The target is an HTH hxlR-type domain-containing protein from Nocardioides, with this sequence: MLLPSDPGRGVFHSRWDIEIIALGLMGECRFGDFQRRLGISRKVLSERLRQLVAEDFFERRLYQARPPRYEYRLTPKGKALRVAIAAMAAWVREWRPGLEDSWLIEPHE

The starting design is a 69-residue minibinder: MSSSEEVYAAFLFGLNLYSEALEALKEGYSKEELYDLFKEAVEEFARENGDFSFAELFYKIFDAAYEEQ

Here is the predicted structure of the unmutated complex.
Amino acid sequence: MLLPSDPGRGVFHSRWDIEIIALGLMGECRFGDFQRRLGISRKVLSERLRQLVAEDFFERRLYQARPPRYEYRLTPKGKALRVAIAAMAAWVREWRPGLEDSWLIEPHE
Amino acid sequence: MSSSEEVYAAFLFGLNLYSEALEALKEGYSKEELYDLFKEAVEEFARENGDFSFAELFYKIFDAAYEEQ
Repeated sequence: MLLPSDPGRGVFHSRWDIEIIALGLMGECRFGDFQRRLGISRKVLSERLRQLVAEDFFERRLYQARPPRYEYRLTPKGKALRVAIAAMAAWVREWRPGLEDSWLIEPHE
Repeated sequence: MSSSEEVYAAFLFGLNLYSEALEALKEGYSKEELYDLFKEAVEEFARENGDFSFAELFYKIFDAAYEEQ
């Protein structure tokens, strides 16, 4: 059994990873909705979502057959991150309230 | 580095810690083995960033991983 990798160099290396997961927890599932809420390029969002799907935090799901349309939904593994996200949000609310407004309450700003 | 940038860096570290802990627990690592392994990384992060309140947050997140398993 291999030892766990260094947490500081793990799968998540962009603030957008945190924000994508948080939006998914709030119910966002469409690429265009993620992009509008985050205000990032299609290329950046596509790369982060591709990696999150590859690591089994999100799944790409067909929701319409004709024409085929896809959405991105948190897996059980991805939903488990809710506990850590909630703890971080509570910490921000208590110790850094200005930051709370920038990504947890009004992420479209 | 701004206050928000420091918080995002801490949150990335904490999220990776939580994800690694959940995966390692499923692979059969003991709670004690993981605590010993991650303690050094958590303390180094806190030392480098000069704010030990992040270490307390990370330990709370780490304990939460055990409760999820």

The binder has three helices. On the first, F11, L12 and L15 lie against a largely hydrophobic target surface that includes F12, I18 and M88, while N16 hydrogen-bonds to the backbone of a target loop. The second helix touches the target's P4 and P7. The third runs along the target's V83, A87, M88 and W91, and just before it the binder's D51 forms a salt bridge with the target's R96. All structures and effects on binding described here come from a predictive model, not from experiments.

## Positions 11, 18, 29 and 37

What happens when F11M/Y18L/Y29W/L37H replaces three aromatics and a leucine? The predicted ranking hardly moves. M11 keeps the target's M88 and trades W91 and V92 for I18 and W103. L18 loses the tyrosine's hydrogen bond but still packs on the same target helix. W29 and H37 let go of the target's P4, so those contacts may be dispensable. The start remains the incumbent, the best design so far.

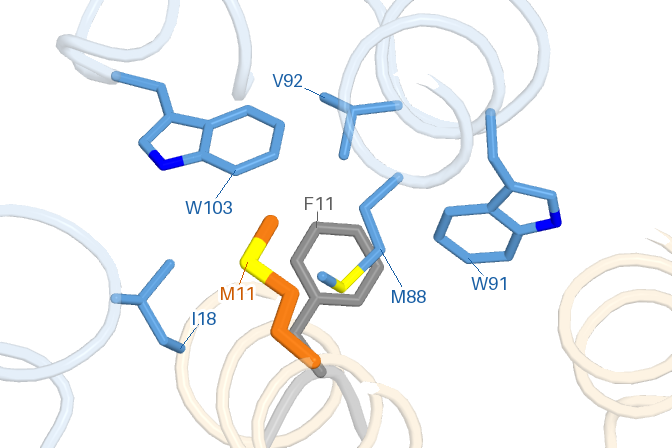
F11M beside the target's I18, M88, W91, V92 and W103, with the old side chain gray, the new one orange and target residues blue. These views use one predicted model apiece and draw its polar contacts as dashes; the text goes by what most predictions agree on, which may be fewer bonds.

## Positions 27 and 38

Does E27M/F38E, removing an acid from the first helix and adding one to the second, matter? It is predicted to be harmless, and the incumbent stays. E27 only grazed the target, and M27 has no lasting contact. Position 38 moves from the target's P7 to L2, suggesting some flexibility at this edge.

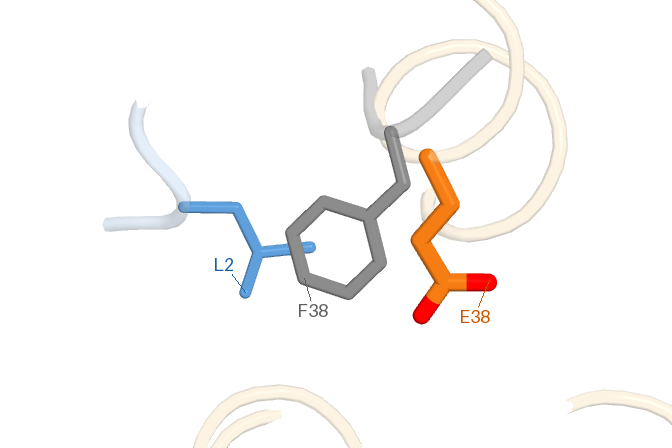
F38E near the target's L2, with the old binder overlaid on the new pose.

## Positions 8 and 18

What about replacing two first-helix tyrosines with Y8I/Y18F? The variant is predicted to bind better and becomes the incumbent. I8 gives up hydrogen bonds to the target's R15 and E19 but still packs against R15 and W103. F18 loses its bond to the backbone of the target's A80, instead resting on A80, L81, V83 and A84. Nonpolar packing may suffice at these sites, though neither mutation is tested alone.

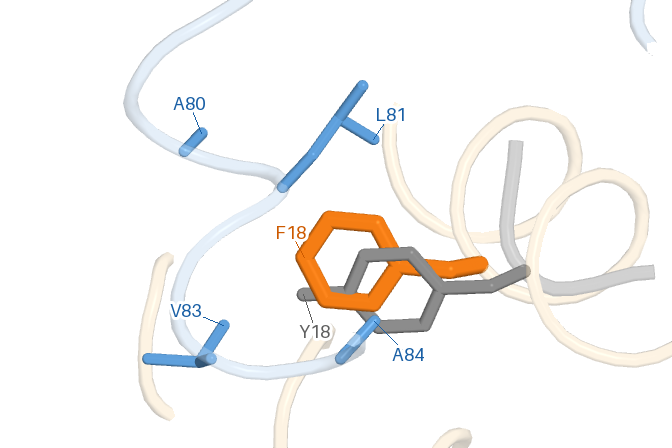
Y18F with the target's A80, L81, V83 and A84.

## Positions 13 and 20

How does F13N/E20R fare on the first helix? It comes out level in the prediction, leaving the incumbent in place. N13 touches the target's P7 as the phenylalanine did, while position 20 shifts from the target's L2 to P4. Neither E20 nor R20 forms a salt bridge, which may explain why reversing the charge is tolerated.

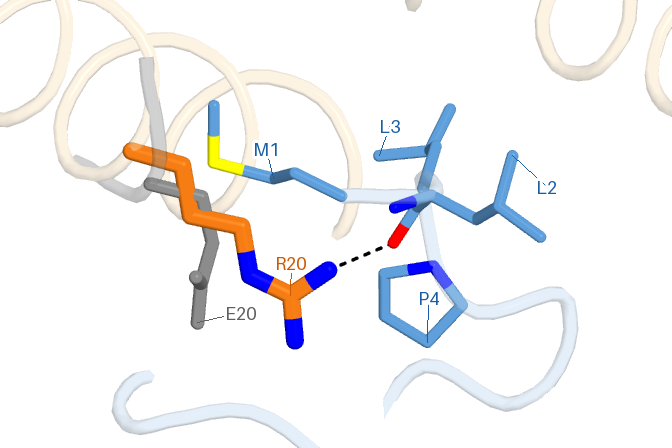
E20R beside the target's M1, L2, L3 and P4.

## Positions 34 and 53

What does L34G/S53T do, in the second and third helices? The modelled interaction gets stronger, and both mutations are kept. Position 34 has no stable target contact before or after. T53 preserves the serine's backbone hydrogen bond to the target's W91 and its packing on W91 and W95, and adds another hydrogen bond to W91. That is a plausible source of the gain, although an indirect effect of G34 remains possible.

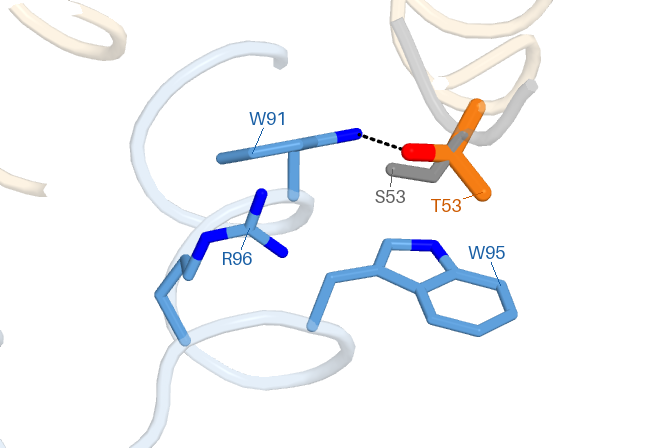
S53T with the target's W91, W95 and R96.

## Positions 11, 20, 41 and 56

Does F11I/E20L/A41D/E56P, spread over all three helices, change anything? The predicted ranking is about the same, so the incumbent holds. I11 trades the target's V92 for I18, and L20 moves from the target's L2 to P4 and P7. However, D41 sits near the target's like-charged D6, P56 has no stable contact, and T53 loses its backbone hydrogen bond. Gains and losses may cancel.

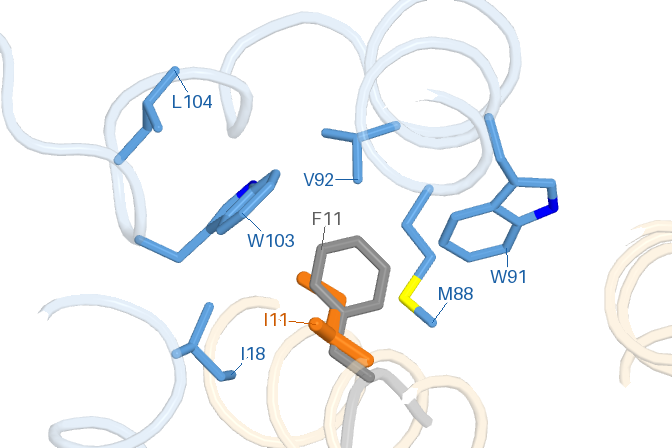
F11I among the target's I18, M88, W91, V92, W103 and L104.

## Positions 13 and 68

What follows from F13A/E68I, in the first and third helices? This variant ranks lower and is dropped. A13 loses the target's P7, which both phenylalanine and asparagine reached, so alanine may be too short. I68 keeps the target's V83 and adds A80, but that extra packing brings no net predicted benefit.

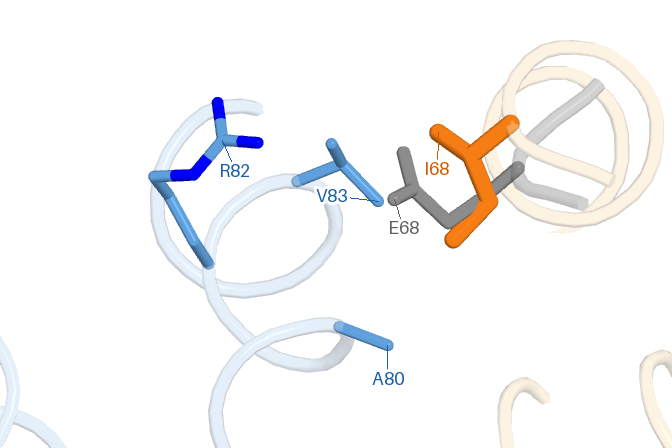
E68I near the target's A80, R82 and V83.

## Positions 11, 37, 57 and 68

How does F11Y/L37K/L57I/E68A compare? It comes out far behind in the prediction and is discarded. The pose shifts. Y11 hydrogen-bonds to the target's W103, and position 37 stays clear of the interface. I57 keeps the target's A87 but loses M88 and W91, while A68 loses the target's V83. The third helix appears to loosen, though these simultaneous mutations leave the cause uncertain.

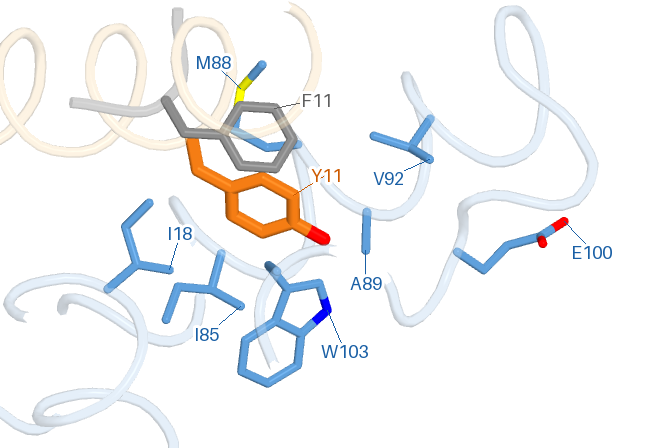
F11Y with the target's I18, I85, M88, A89, V92, E100 and W103.

## Positions 17 and 38

What if L17S/F38H makes two hydrophobic residues polar? The modelled interaction gets much weaker, and the incumbent stays. L17 rested on the target's P7, whereas S17 only brushes L3. H38 packs on the target's L3, where F38 now just skims P4. Since glutamate was tolerated at 38 earlier, losing leucine's cover over the nonpolar proline ring is the likelier explanation.

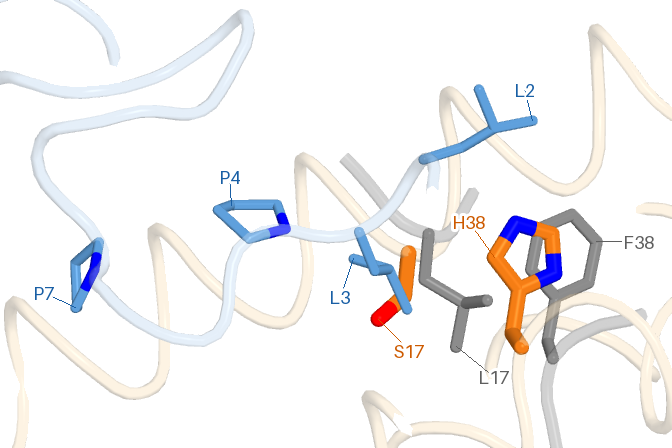
F38H and L17S beside the target's L2, L3, P4 and P7.

## Positions 15 and 57

What comes of L15F/L57I, two hydrophobic swaps in the middle of the interface? The pair is predicted to be harmful and is not kept. F15 loses the target's M88 but reaches I21, L81, A84 and I85, while the binder's F18 loses the target's V83 and A84. The larger ring may crowd its neighbour. I57 keeps leucine's partners this time, though its different branching could still contribute.

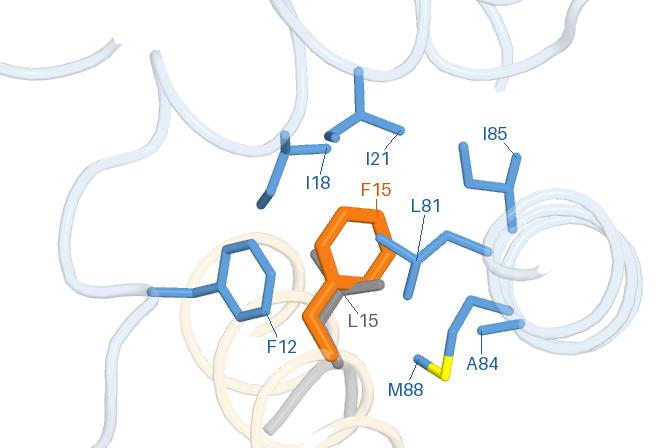
L15F among the target's F12, I18, I21, L81, A84, I85 and M88.

## Positions 38 and 61

What is the effect of two valines, F38V/I61V? The variant is predicted to bind worse, so the incumbent remains. Position 38 is marginal with either residue. On the third helix, V61 keeps the target's A84 but loses M88, suggesting that removing one carbon leaves the packing looser.

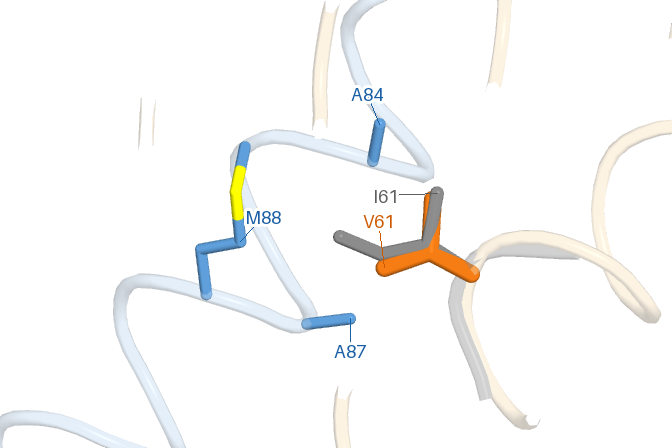
I61V with the target's A84, A87 and M88.

## Positions 16 and 53

How does N16H/T53L, replacing two small polar residues, turn out? It ranks far lower and is dropped. N16 hydrogen-bonded to the backbone of the target's P7, V11 and F12; H16 merely packs on P4. L53 loses threonine's hydrogen bonds to the target's W91 and hardly touches it. Such bonds need precise geometry, so either loss could be costly.

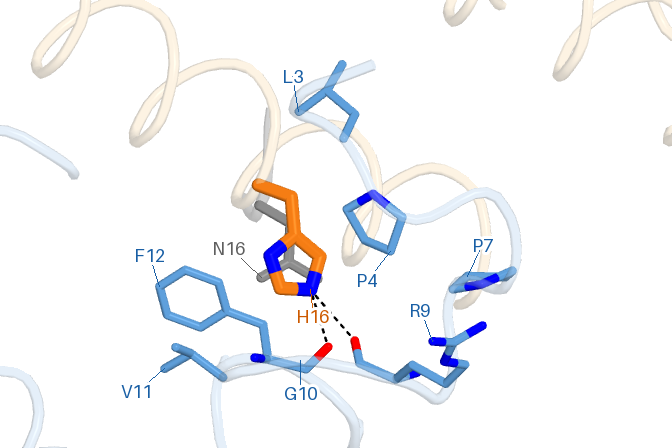
N16H near the target's L3, P4, P7, R9, G10, V11 and F12.

## Positions 11 and 38

What about turning two phenylalanines into leucines with F11L/F38L? The variant comes out behind in the prediction and is set aside. L11 still meets the target's M88, V92 and W103, and L38 gains the target's L3, so the local contacts do not explain it. Losses elsewhere may: the binder's E6 loses a salt bridge to the target's R96, and T53 loses a hydrogen bond to the target's W91.

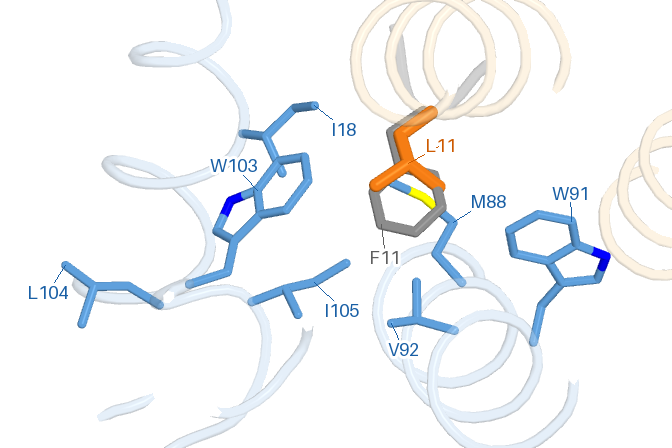
F11L among the target's I18, M88, W91, V92, W103, L104 and I105.

## Positions 3, 12, 37 and 51

How does S3A/L12V/L37E/D51E fare? The modelled interaction gets weaker, and the incumbent holds. Position 3 remains peripheral, and E37 picks up the target's L2. The shorter V12 no longer reaches the target's I18. E51 keeps aspartate's charge yet loses its salt bridge to the target's R96, as does the binder's E6. Side-chain length may matter at both 12 and 51.

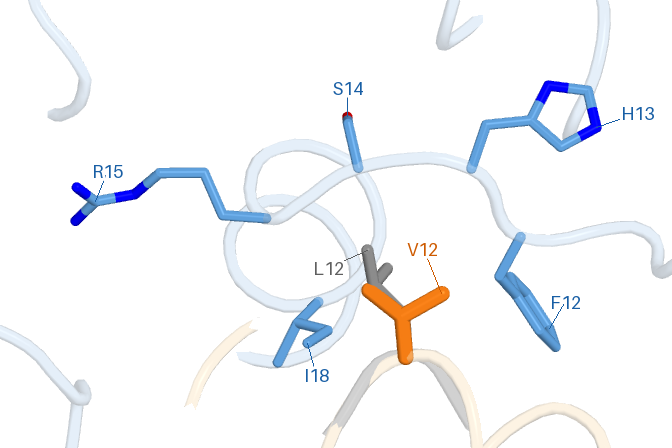
L12V with the target's F12, H13, S14, R15 and I18.

## Positions 11 and 37

What does F11Y/L37K do without the third-helix mutations? It is predicted to be harmless, and the incumbent is unchanged. Y11 keeps the target's M88 and W103, trades V92 for I18 and hydrogen-bonds to the backbone of A89. K37 again has no lasting contact. The earlier large drop therefore points to L57I, E68A or both, at least in that combination.

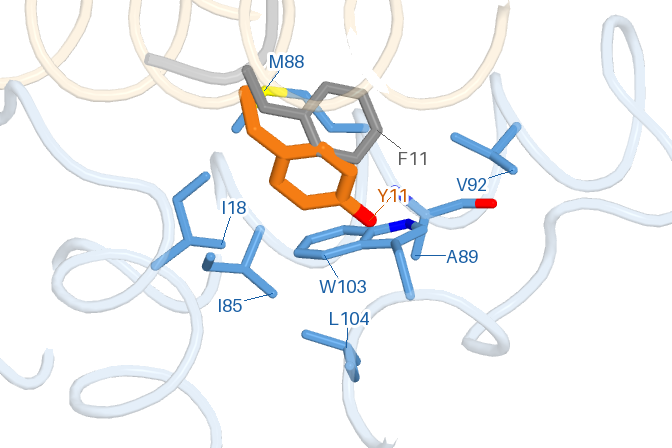
F11Y beside the target's I18, I85, M88, A89, V92, W103 and L104.

## Positions 51 and 54

What happens with D51Y/F54L, where a loop enters the third helix? The variant is predicted to bind much worse and is discarded. Y51 touches the target's R96 but cannot form a salt bridge. L54 still meets the target's W91, without an aromatic ring, and T53 loses its backbone hydrogen bond there. Both replacements of D51 lose the bridge and accompany lower rankings, suggesting that aspartate matters.

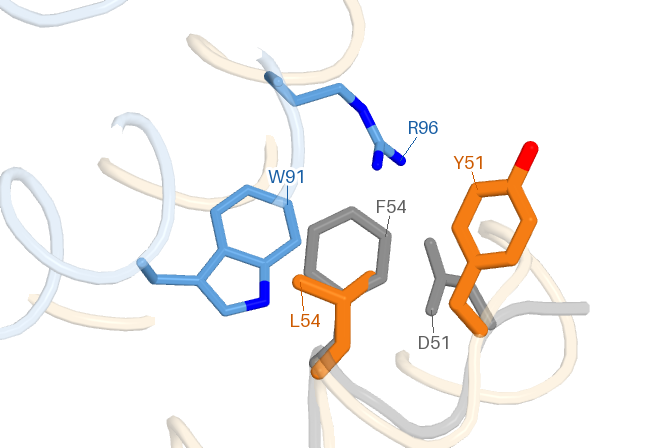
D51Y and F54L with the target's W91 and R96.

## Positions 4 and 11

How does S4L/F11T compare, early in the first helix? It comes out ahead in the prediction and becomes the incumbent. S4 only grazed the target's L99, whereas L4 packs on W103. T11 keeps the target's M88 and W103 and trades V92 for I18, while the binder's A10 gains M88. A smaller residue at 11 may let the helix settle differently, but L4's new hydrophobic contact could equally explain the gain.

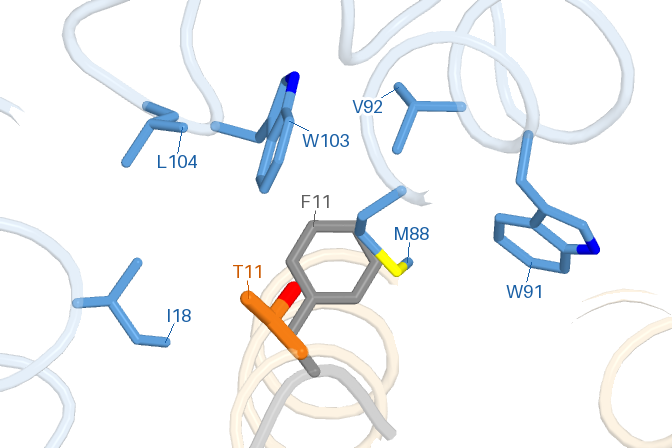
F11T among the target's I18, M88, W91, V92, W103 and L104.

## Positions 19, 20, 41 and 64

What does S19T/E20L/A41Q/A64L do across the three helices? It is predicted to be helpful and is kept. T19 and L20 retain their predecessors' contacts with the target's F57 and P7, respectively. Where alanines made only glancing contact, Q41 packs on the target's D6 and P7, and L64 on V83. Unlike the earlier D41, glutamine brings no negative charge to D6. Better filling of these edges may outweigh I61's loss of the target's A84 and A87.

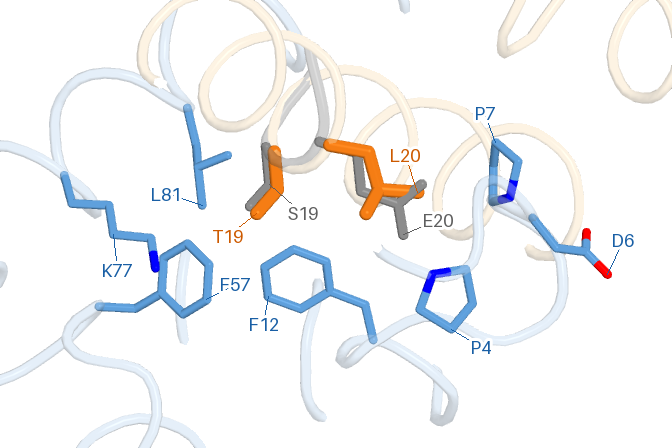
E20L and S19T with the target's P4, D6, P7, F12, F57, K77 and L81.

## What this target wants

The best design carries S4L/Y8I/F11T/Y18F/S19T/E20L/L34G/A41Q/S53T/A64L. It ranks far higher than the start, with a confidently predicted interface: MSSLEEVIAATLFGLNLFTLALEALKEGYSKEEGYDLFKEQVEEFARENGDFTFAELFYKIFDLAYEEQ

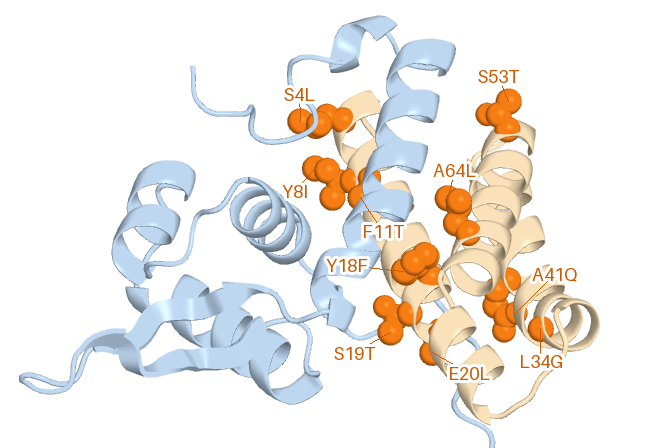
The whole final complex, with the target pale blue, the binder pale orange and side chains that differ from the start as orange spheres.

The predictions favor hydrophobic packing held in place by well-positioned polar residues, although mutations always came in groups, so individual assignments are inferences. On the binder, they favor leucine at 12, 15 and 57, isoleucine at 8 and 61, and phenylalanine at 18 and 54. Around the edges, they favor L4 against the target's W103, L64 against its V83, and L17, L20 and the uncharged Q41 against its P7. The binder's polar anchors are N16 for the target's loop backbone, T53 for its W91, and D51, supported by E6, for its R96.

Position 11 accepts varied side chains, with threonine in the best design, and 37 appears to contribute little. The predictions argue against replacing N16 or T53 with bulkier residues, giving up D51, shortening 12, 17 or 61, putting alanine at 13, enlarging 15, using isoleucine at 57 or replacing E68 with a nonpolar residue.